The target, a sulfite oxidase sequence from Candidatus Kryptonia: MPFFIVQHRHESNNCPAKNPELGQMLLKHLASAKDYKIEIKSEGVVDGSHRLFLFVESESRENVENFMKPFSQFGEVEILSASLCESVVERGGC

The starting design, a minibinder of 64 residues: NSPRTKTVDGYLFTYRWEGDKVRVIVWDKKTLKWLEFYLDAKKYRKFDEDLARELIRRFKEENQ

A model of the two together, with the target as the first chain:
């Protein structure tokens, strides 16, 4: 299944976590990833820099784009096609 | 220019004027479904309850 590394970055004045109701909604959205045919393997926010990273599996980039649409209102979203390190070593190249 | 938030009739709105458009995301808080709307900023100069209820009507039409 295709693997993606997703980064969302926003400026501190746009941080959705400053609004508890919105923050809880976005957490519930992340928990609903399977409804978008996305499996989140890991996620986290880099302390002090307002950057969210997701490591996800999905059949298509389009599913990831749709899932990330609500976050794009607060700042940029990058979606990068990626491979596990084991896959890179097995095929002999990045 | 930060997105603003308003809750009306069980729906959460996040909205921001982005040039000639107002970008609005509408969440049904019960179902977690959401939709995105782009509105003409020249026509819609403020986000009030009348606009919110119109977007709820459109939301329901698209999801039912």
């Amino acid at each position: 299944m295709p693997f993606f590394i997703v980064q969302h970055r926003h400026e501190s004045n746009n941080c959705p976590a400053k609004n508890p109701e919105l923050g809880q909604m976005l957490l519930k959205h992340l928990a609903s990833a399977k409804d978008y045919k996305i499996e989140i393997k890991s996620e986290g926010v880099v302390d002090g820099s307002h950057r969210l990273f997701l490591f996800v599996e999905s059949e298509s980039r389009e599913n990831v784009e749709n899932f990330m649409k609500p976050f794009s209102q607060f700042g940029e979203v990058e979606i990068l096609s990626a491979s596990l390190c084991e896959s890179v070593v097995e095929r002999g190249g990045c | 220019n930060s997105p603003r938030t308003k809750t009306v009739d069980g729906y959460l709105f996040t909205y921001r004027w982005e040039g000639d458009k107002v970008r609005v995301i509408v969440w049904d808080k019960k179902t977690l479904k959401w939709l995105e709307f782009y509105l003409d900023a020249k026509k819609y100069r403020k986000f009030d309850e009348d606009l919110a209820r119109e977007l709820i009507r459109r939301f329901k039409e698209e999801n039912q």

The site lay across helices of the target, bordered by its loop residues N13, N14 and N19. Target L22, M25, L26, P70 and F74 offered nonpolar surface, with E21, K28, H29, Y36, K69, S72 and Q73 among the polar residues around them. The binder met this site with its N-terminal loop and a sheet of four strands. All structures were computed, and the consequences of each mutation were inferred from those models rather than measured.

The first mutant carried R16L, replacing an arginine on the binder's second strand that only grazed target N14 and Q73. Relative to the starting design, it was predicted to be neutral for binding. The leucine still brushed Q73, suggesting that the positive charge had contributed little here.

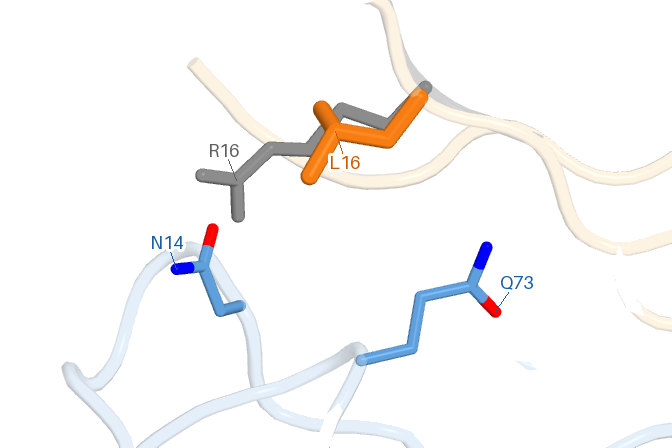
R16L beside target N14 and Q73, with the old side chain in gray, the new one in orange and target residues in blue. Here and below, any dashes link polar atoms that lie close in one sampled model; the text counts only contacts that most of the models share.

The next mutant combined L12A, R16H and V24A. Binder L12, on the second strand, had packed against target E21, L22 and M25, whereas R16 and the third-strand V24 were only marginally in contact. Modelled with the target, this variant was seemingly a weaker binder, and no reliable pose emerged. Losing the leucine's hydrophobic packing was a plausible cause, although the three mutations could not be separated.

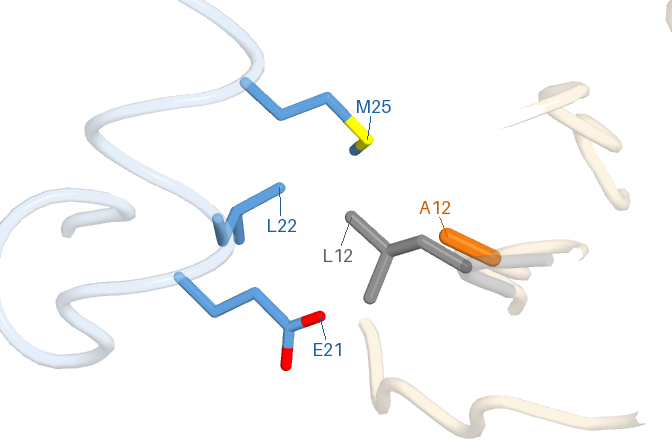
L12A shown with target E21, L22 and M25.

T5S, R16F and L32G were then made together. Binder T5, on the first strand, had lightly touched target N19 and L22, R16 lay at the periphery, and L32, on the fourth strand, had rested on target M25 and K28. The set could be regarded as neutral for predicted binding. Glycine gave up most of that packing, and binder S2 lost its hydrogen bonds. However, S5 hydrogen-bonded to target N19, the backbone of binder K29 and K30 bonded to target K28, and binder W34 reached target H29. Gains and losses may have cancelled.

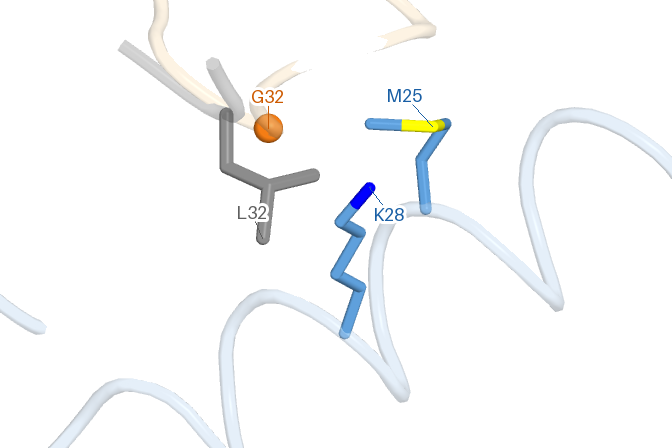
L32G shown with target M25 and K28.

Another mutant joined L12S, T14V and L32D. Both leucines had covered target M25, while binder T14, on the second strand, had packed on target L22 and F74 and hydrogen-bonded to Q73. This was predicted to be a far poorer binder than the starting design. The model could not place it with confidence. Polar groups replacing leucines would suit a greasy surface badly, and valine lacks threonine's hydroxyl, so any of the three could have contributed.

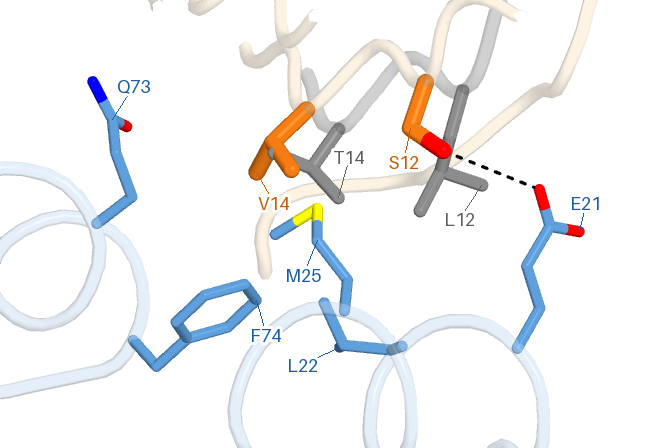
T14V and L12S shown with target E21, L22, M25, Q73 and F74.

S2K, P3Y and I25R altered the N-terminal loop and third strand. Binder S2 had hydrogen-bonded to target N13 and N14, P3 had sat against target N14, Q73 and F74, and I25 against target P70 and Q73. The computed outcome for engagement of the target was a large loss, with no dependable pose. A bulky ring at position 3 or a charge at position 25 might have been hard to accommodate, but neither explanation was tested alone.

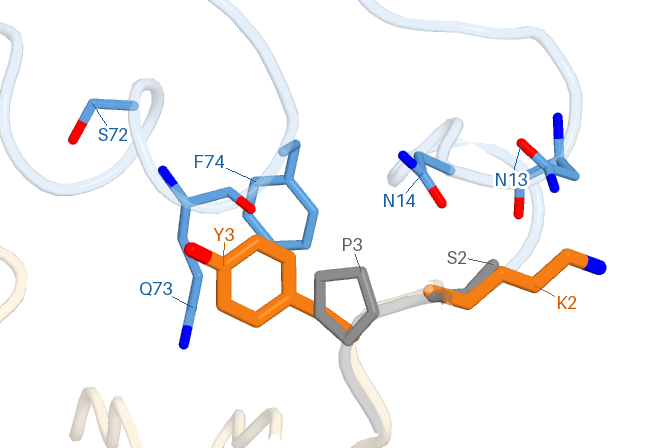
P3Y and S2K, laid onto the earlier design's pose, with target N13, N14, S72, Q73 and F74.

P3V alone replaced the loop proline lying against target N14, Q73 and F74. Its predicted effect was stronger binding, and it became the best design so far. Valine kept that packing and added a backbone hydrogen bond to N14, although binder S2 lost its own bond to that residue. Unlike proline, valine has a backbone NH, so it plausibly opened up hydrogen bonding while preserving compact nonpolar contact.

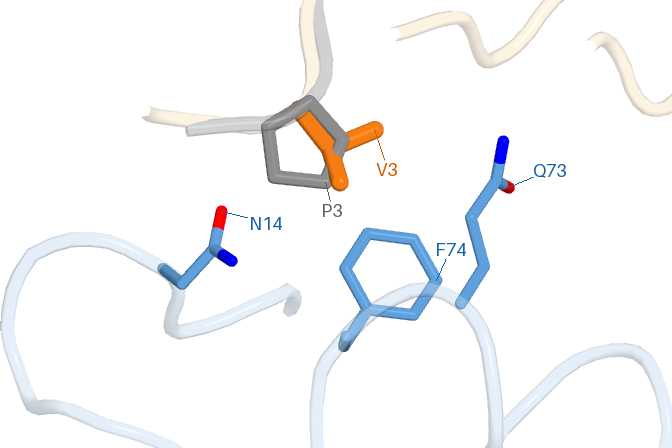
P3V shown with target N14, Q73 and F74.

On this background, V3F, L12F and R16L were combined. Binder V3 had held the contacts just described, L12 had packed on target L22 and M25, and R16 had skimmed N14 and Q73. Relative to the best design so far, the combination was expected to be detrimental to binding. F3 reached target C15, P16 and L22 but left Q73, F12 added E21, and binder K29 stopped packing on M25. Since R16L had been neutral earlier, one or both rings were the likelier cause, perhaps by fitting poorly despite touching more residues.

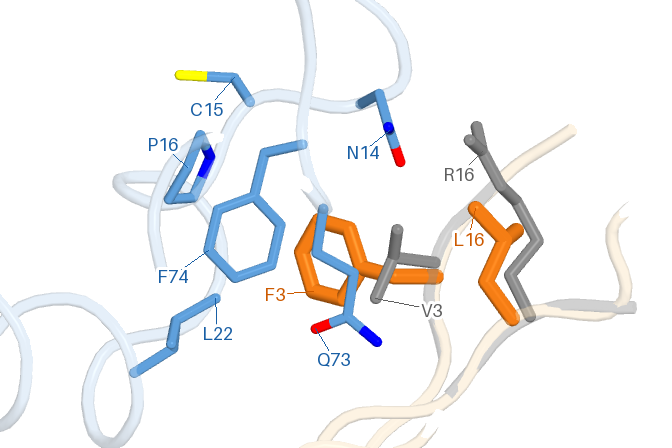
V3F and R16L shown with target N14, C15, P16, L22, Q73 and F74.

R16K exchanged the binder arginine at the fringe of target N14 and Q73 for another basic residue. In the modelled complex, the variant seemed no different as a binder. Lysine made only glancing contact with Q73, again suggesting a tolerant position.

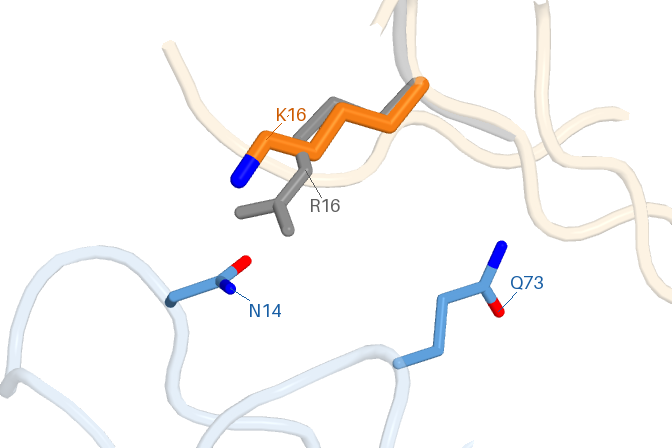
R16K shown with target N14 and Q73.

K42Y changed a binder loop residue with no persistent target contact. It amounted to a neutral mutation for predicted binding. The tyrosine also stayed clear of the target, which presumably left its ring nothing to contribute.

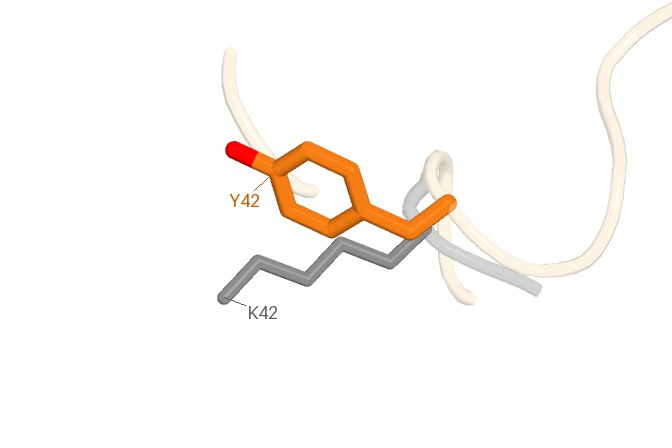
K42Y, with no target residue near enough to be drawn.

S2L, T7S and L32I followed as a group. Binder S2 had hydrogen-bonded to the backbone of target N13, the first-strand T7 had bonded to target E21, and L32 had packed on target M25 and K28. This was predicted to be a better binder than the best design so far, and all three mutations were carried forward. L2 packed against N13 and N14, S7 retained the bond to E21, and I32 extended to target H29. A close approach between the like charges of binder R23 and target K69 also disappeared. Broader packing may have helped, but no single mutation could be credited.

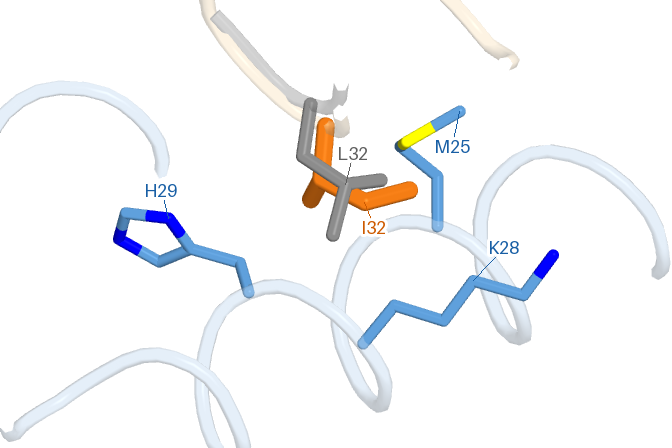
L32I shown with target M25, K28 and H29.

E61R reversed a charge on the binder's helix, at a position without steady target contact. For engagement of the target, the predicted outcome was essentially no change. The arginine found no partner either, and was probably too remote to matter.

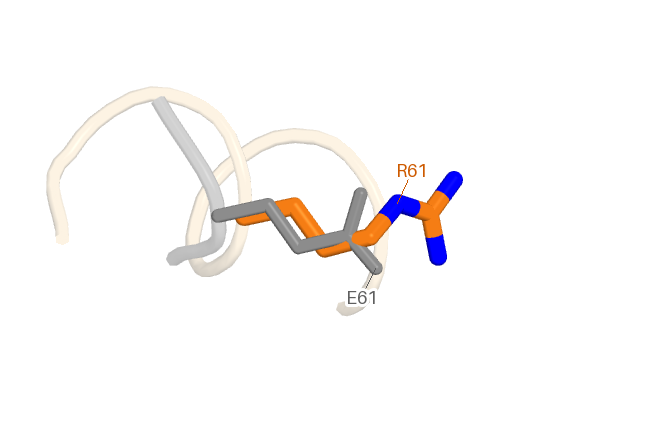
E61R, with no target residue within drawing range.

L2I replaced the loop leucine that packed on target N13 and N14. Binding was expected to become neither stronger nor weaker. Isoleucine kept only the contact with N13, implying that packing on N14 from this position was dispensable.

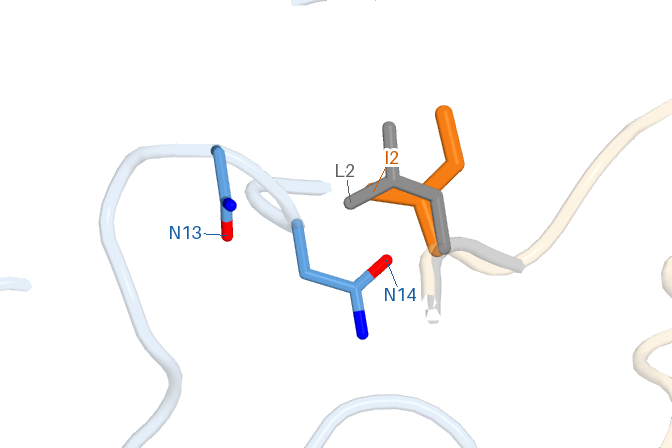
L2I shown with target N13 and N14.

I25L, W34S and F59Y were introduced together. Binder I25 had packed on target P70 and Q73. W34, on the fourth strand, had covered target H29, K69 and P70 and hydrogen-bonded to Y36, while the helical F59 had no regular target contact. Against the best design so far, the set was predicted to be highly detrimental to binding. L25 retained only P70, S34 scarcely reached P70, and binder E36 lost its salt bridge to target K69. New hydrogen bonds to N14 and Q73 did not compensate. Removal of the broad indole ring was the most plausible cause, though it was not isolated.

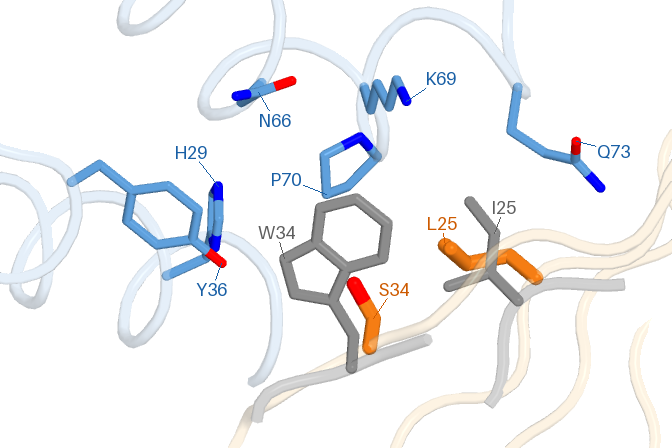
W34S and I25L shown with target H29, Y36, N66, K69, P70 and Q73.

R23K altered a third-strand binder residue that had hydrogen-bonded to target S72 and the backbone of K69, packed on Q73, and bonded to Q73 through its own backbone. Modelled in the complex, the variant appeared to bind about as well as the best design so far. Lysine lost the K69 bond but kept the others, and binder R16 gained a bond to the backbone of Q73, perhaps offsetting the loss.

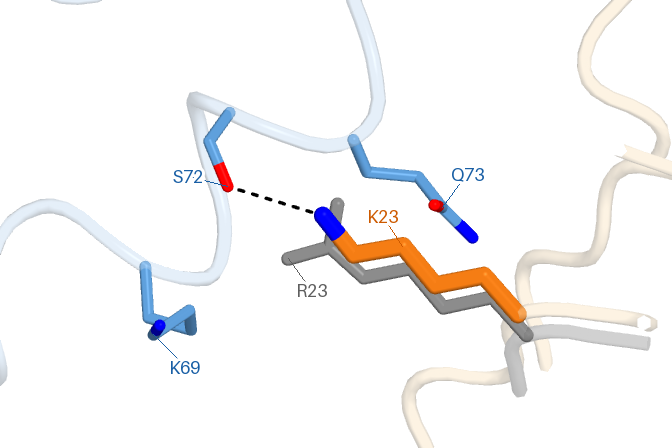
R23K shown with target K69, S72 and Q73.

R23M put an uncharged side chain in place of the same arginine, which bridged target K69, S72 and Q73. It too could be thought of as neutral for predicted binding. Methionine kept only the backbone bond to Q73, and binder R16 again bonded to Q73. Taken with R23K, this suggested that the arginine side chain was replaceable despite its many contacts.

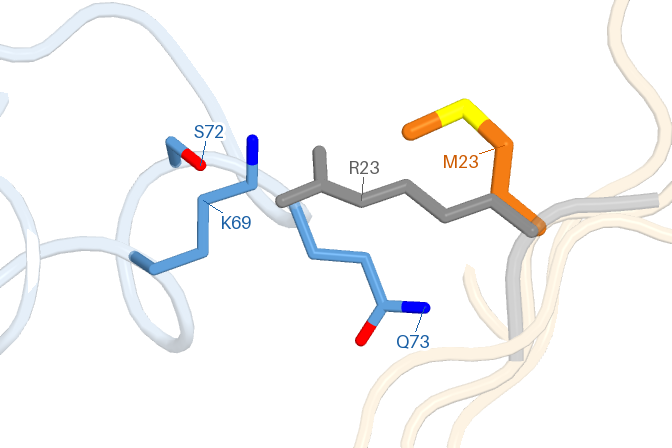
R23M shown with target K69, S72 and Q73.

E18V replaced a glutamate on the binder's second strand that had no lasting contact with the target. The result, as modelled, was likely a better binder, and it became the best design so far. Valine did not engage the target either. Elsewhere, binder R16 hydrogen-bonded to target Q73 and the backbone of binder N1 to target N14, while a few other contacts lapsed. The contacts did not clearly explain the gain, although valine's preference for strands may have steadied the sheet.

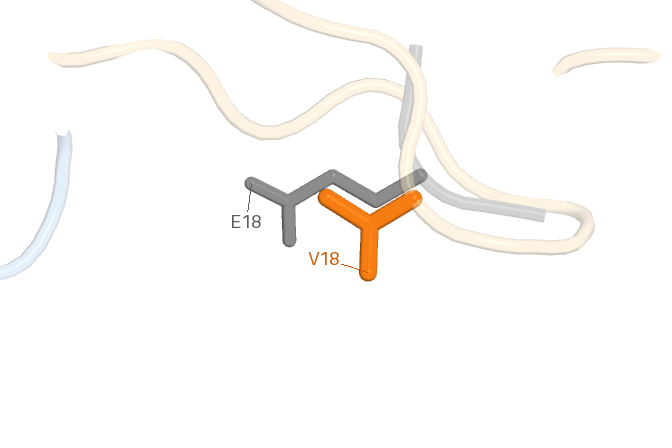
E18V, with no target residue close enough to be drawn.

V3S replaced the loop valine that packed on target N14, Q73 and F74 and bonded to N14 through its backbone. The predicted outcome for target engagement was a loss. Serine kept the backbone bond but packed only on F74, and binder I25 lost its packing on Q73. The backbone bond was therefore apparently insufficient without a nonpolar side chain to fill the space.

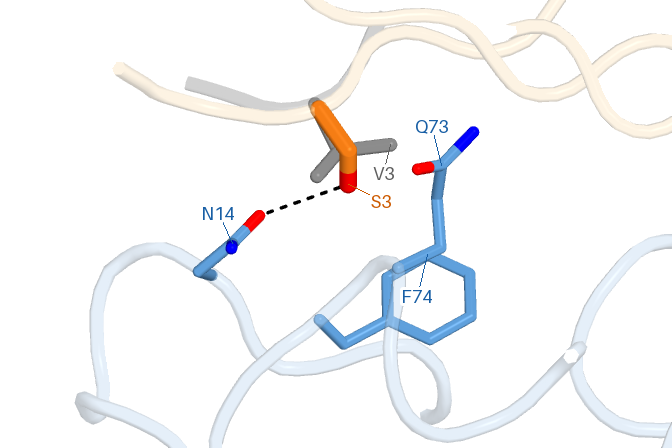
V3S shown with target N14, Q73 and F74.

The best design overall carried S2L, P3V, T7S, E18V and L32I. It was predicted to bind far better than the starting design, with a confidently modelled interface.

Its sequence was: NLVRTKSVDGYLFTYRWVGDKVRVIVWDKKTIKWLEFYLDAKKYRKFDEDLARELIRRFKEENQ

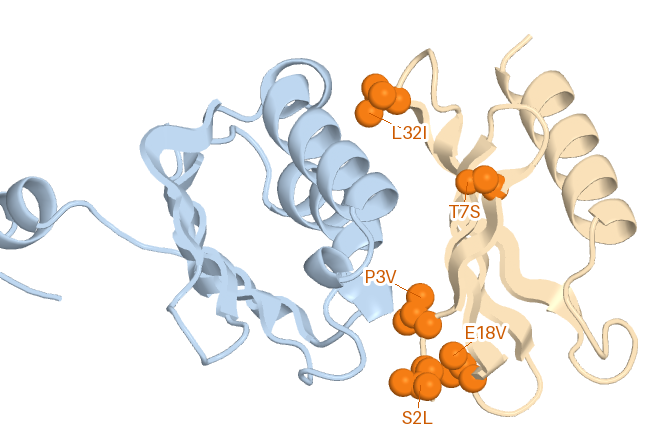
The final complex, with the target in pale blue, the binder in pale orange and side chains differing from the start as orange spheres.

The predictions favored a compact nonpolar residue at binder position 3, with valine packing on target N14, Q73 and F74 while its backbone bonded to N14. Proline and serine did less well, and aromatic rings there appeared only in poorer combinations. Across the sheet, the favored design placed L12 and I32 on the target surface around M25, T14 and I25 against Q73, and W34 over K69 and P70. Its W27, on target M25, L26, H29 and P70, and its K29, paired with target E21, were never varied.

The predictions also favored valine at position 18, and were compatible with leucine or isoleucine at 2 and a small hydroxyl at 7 facing target E21. Positions 16, 23, 42 and 61 tolerated substitution. The models argued against shrinking L12 or W34, removing the hydroxyl of T14, or placing charges at 25 and 32, although each of these cautions rested on combined mutations.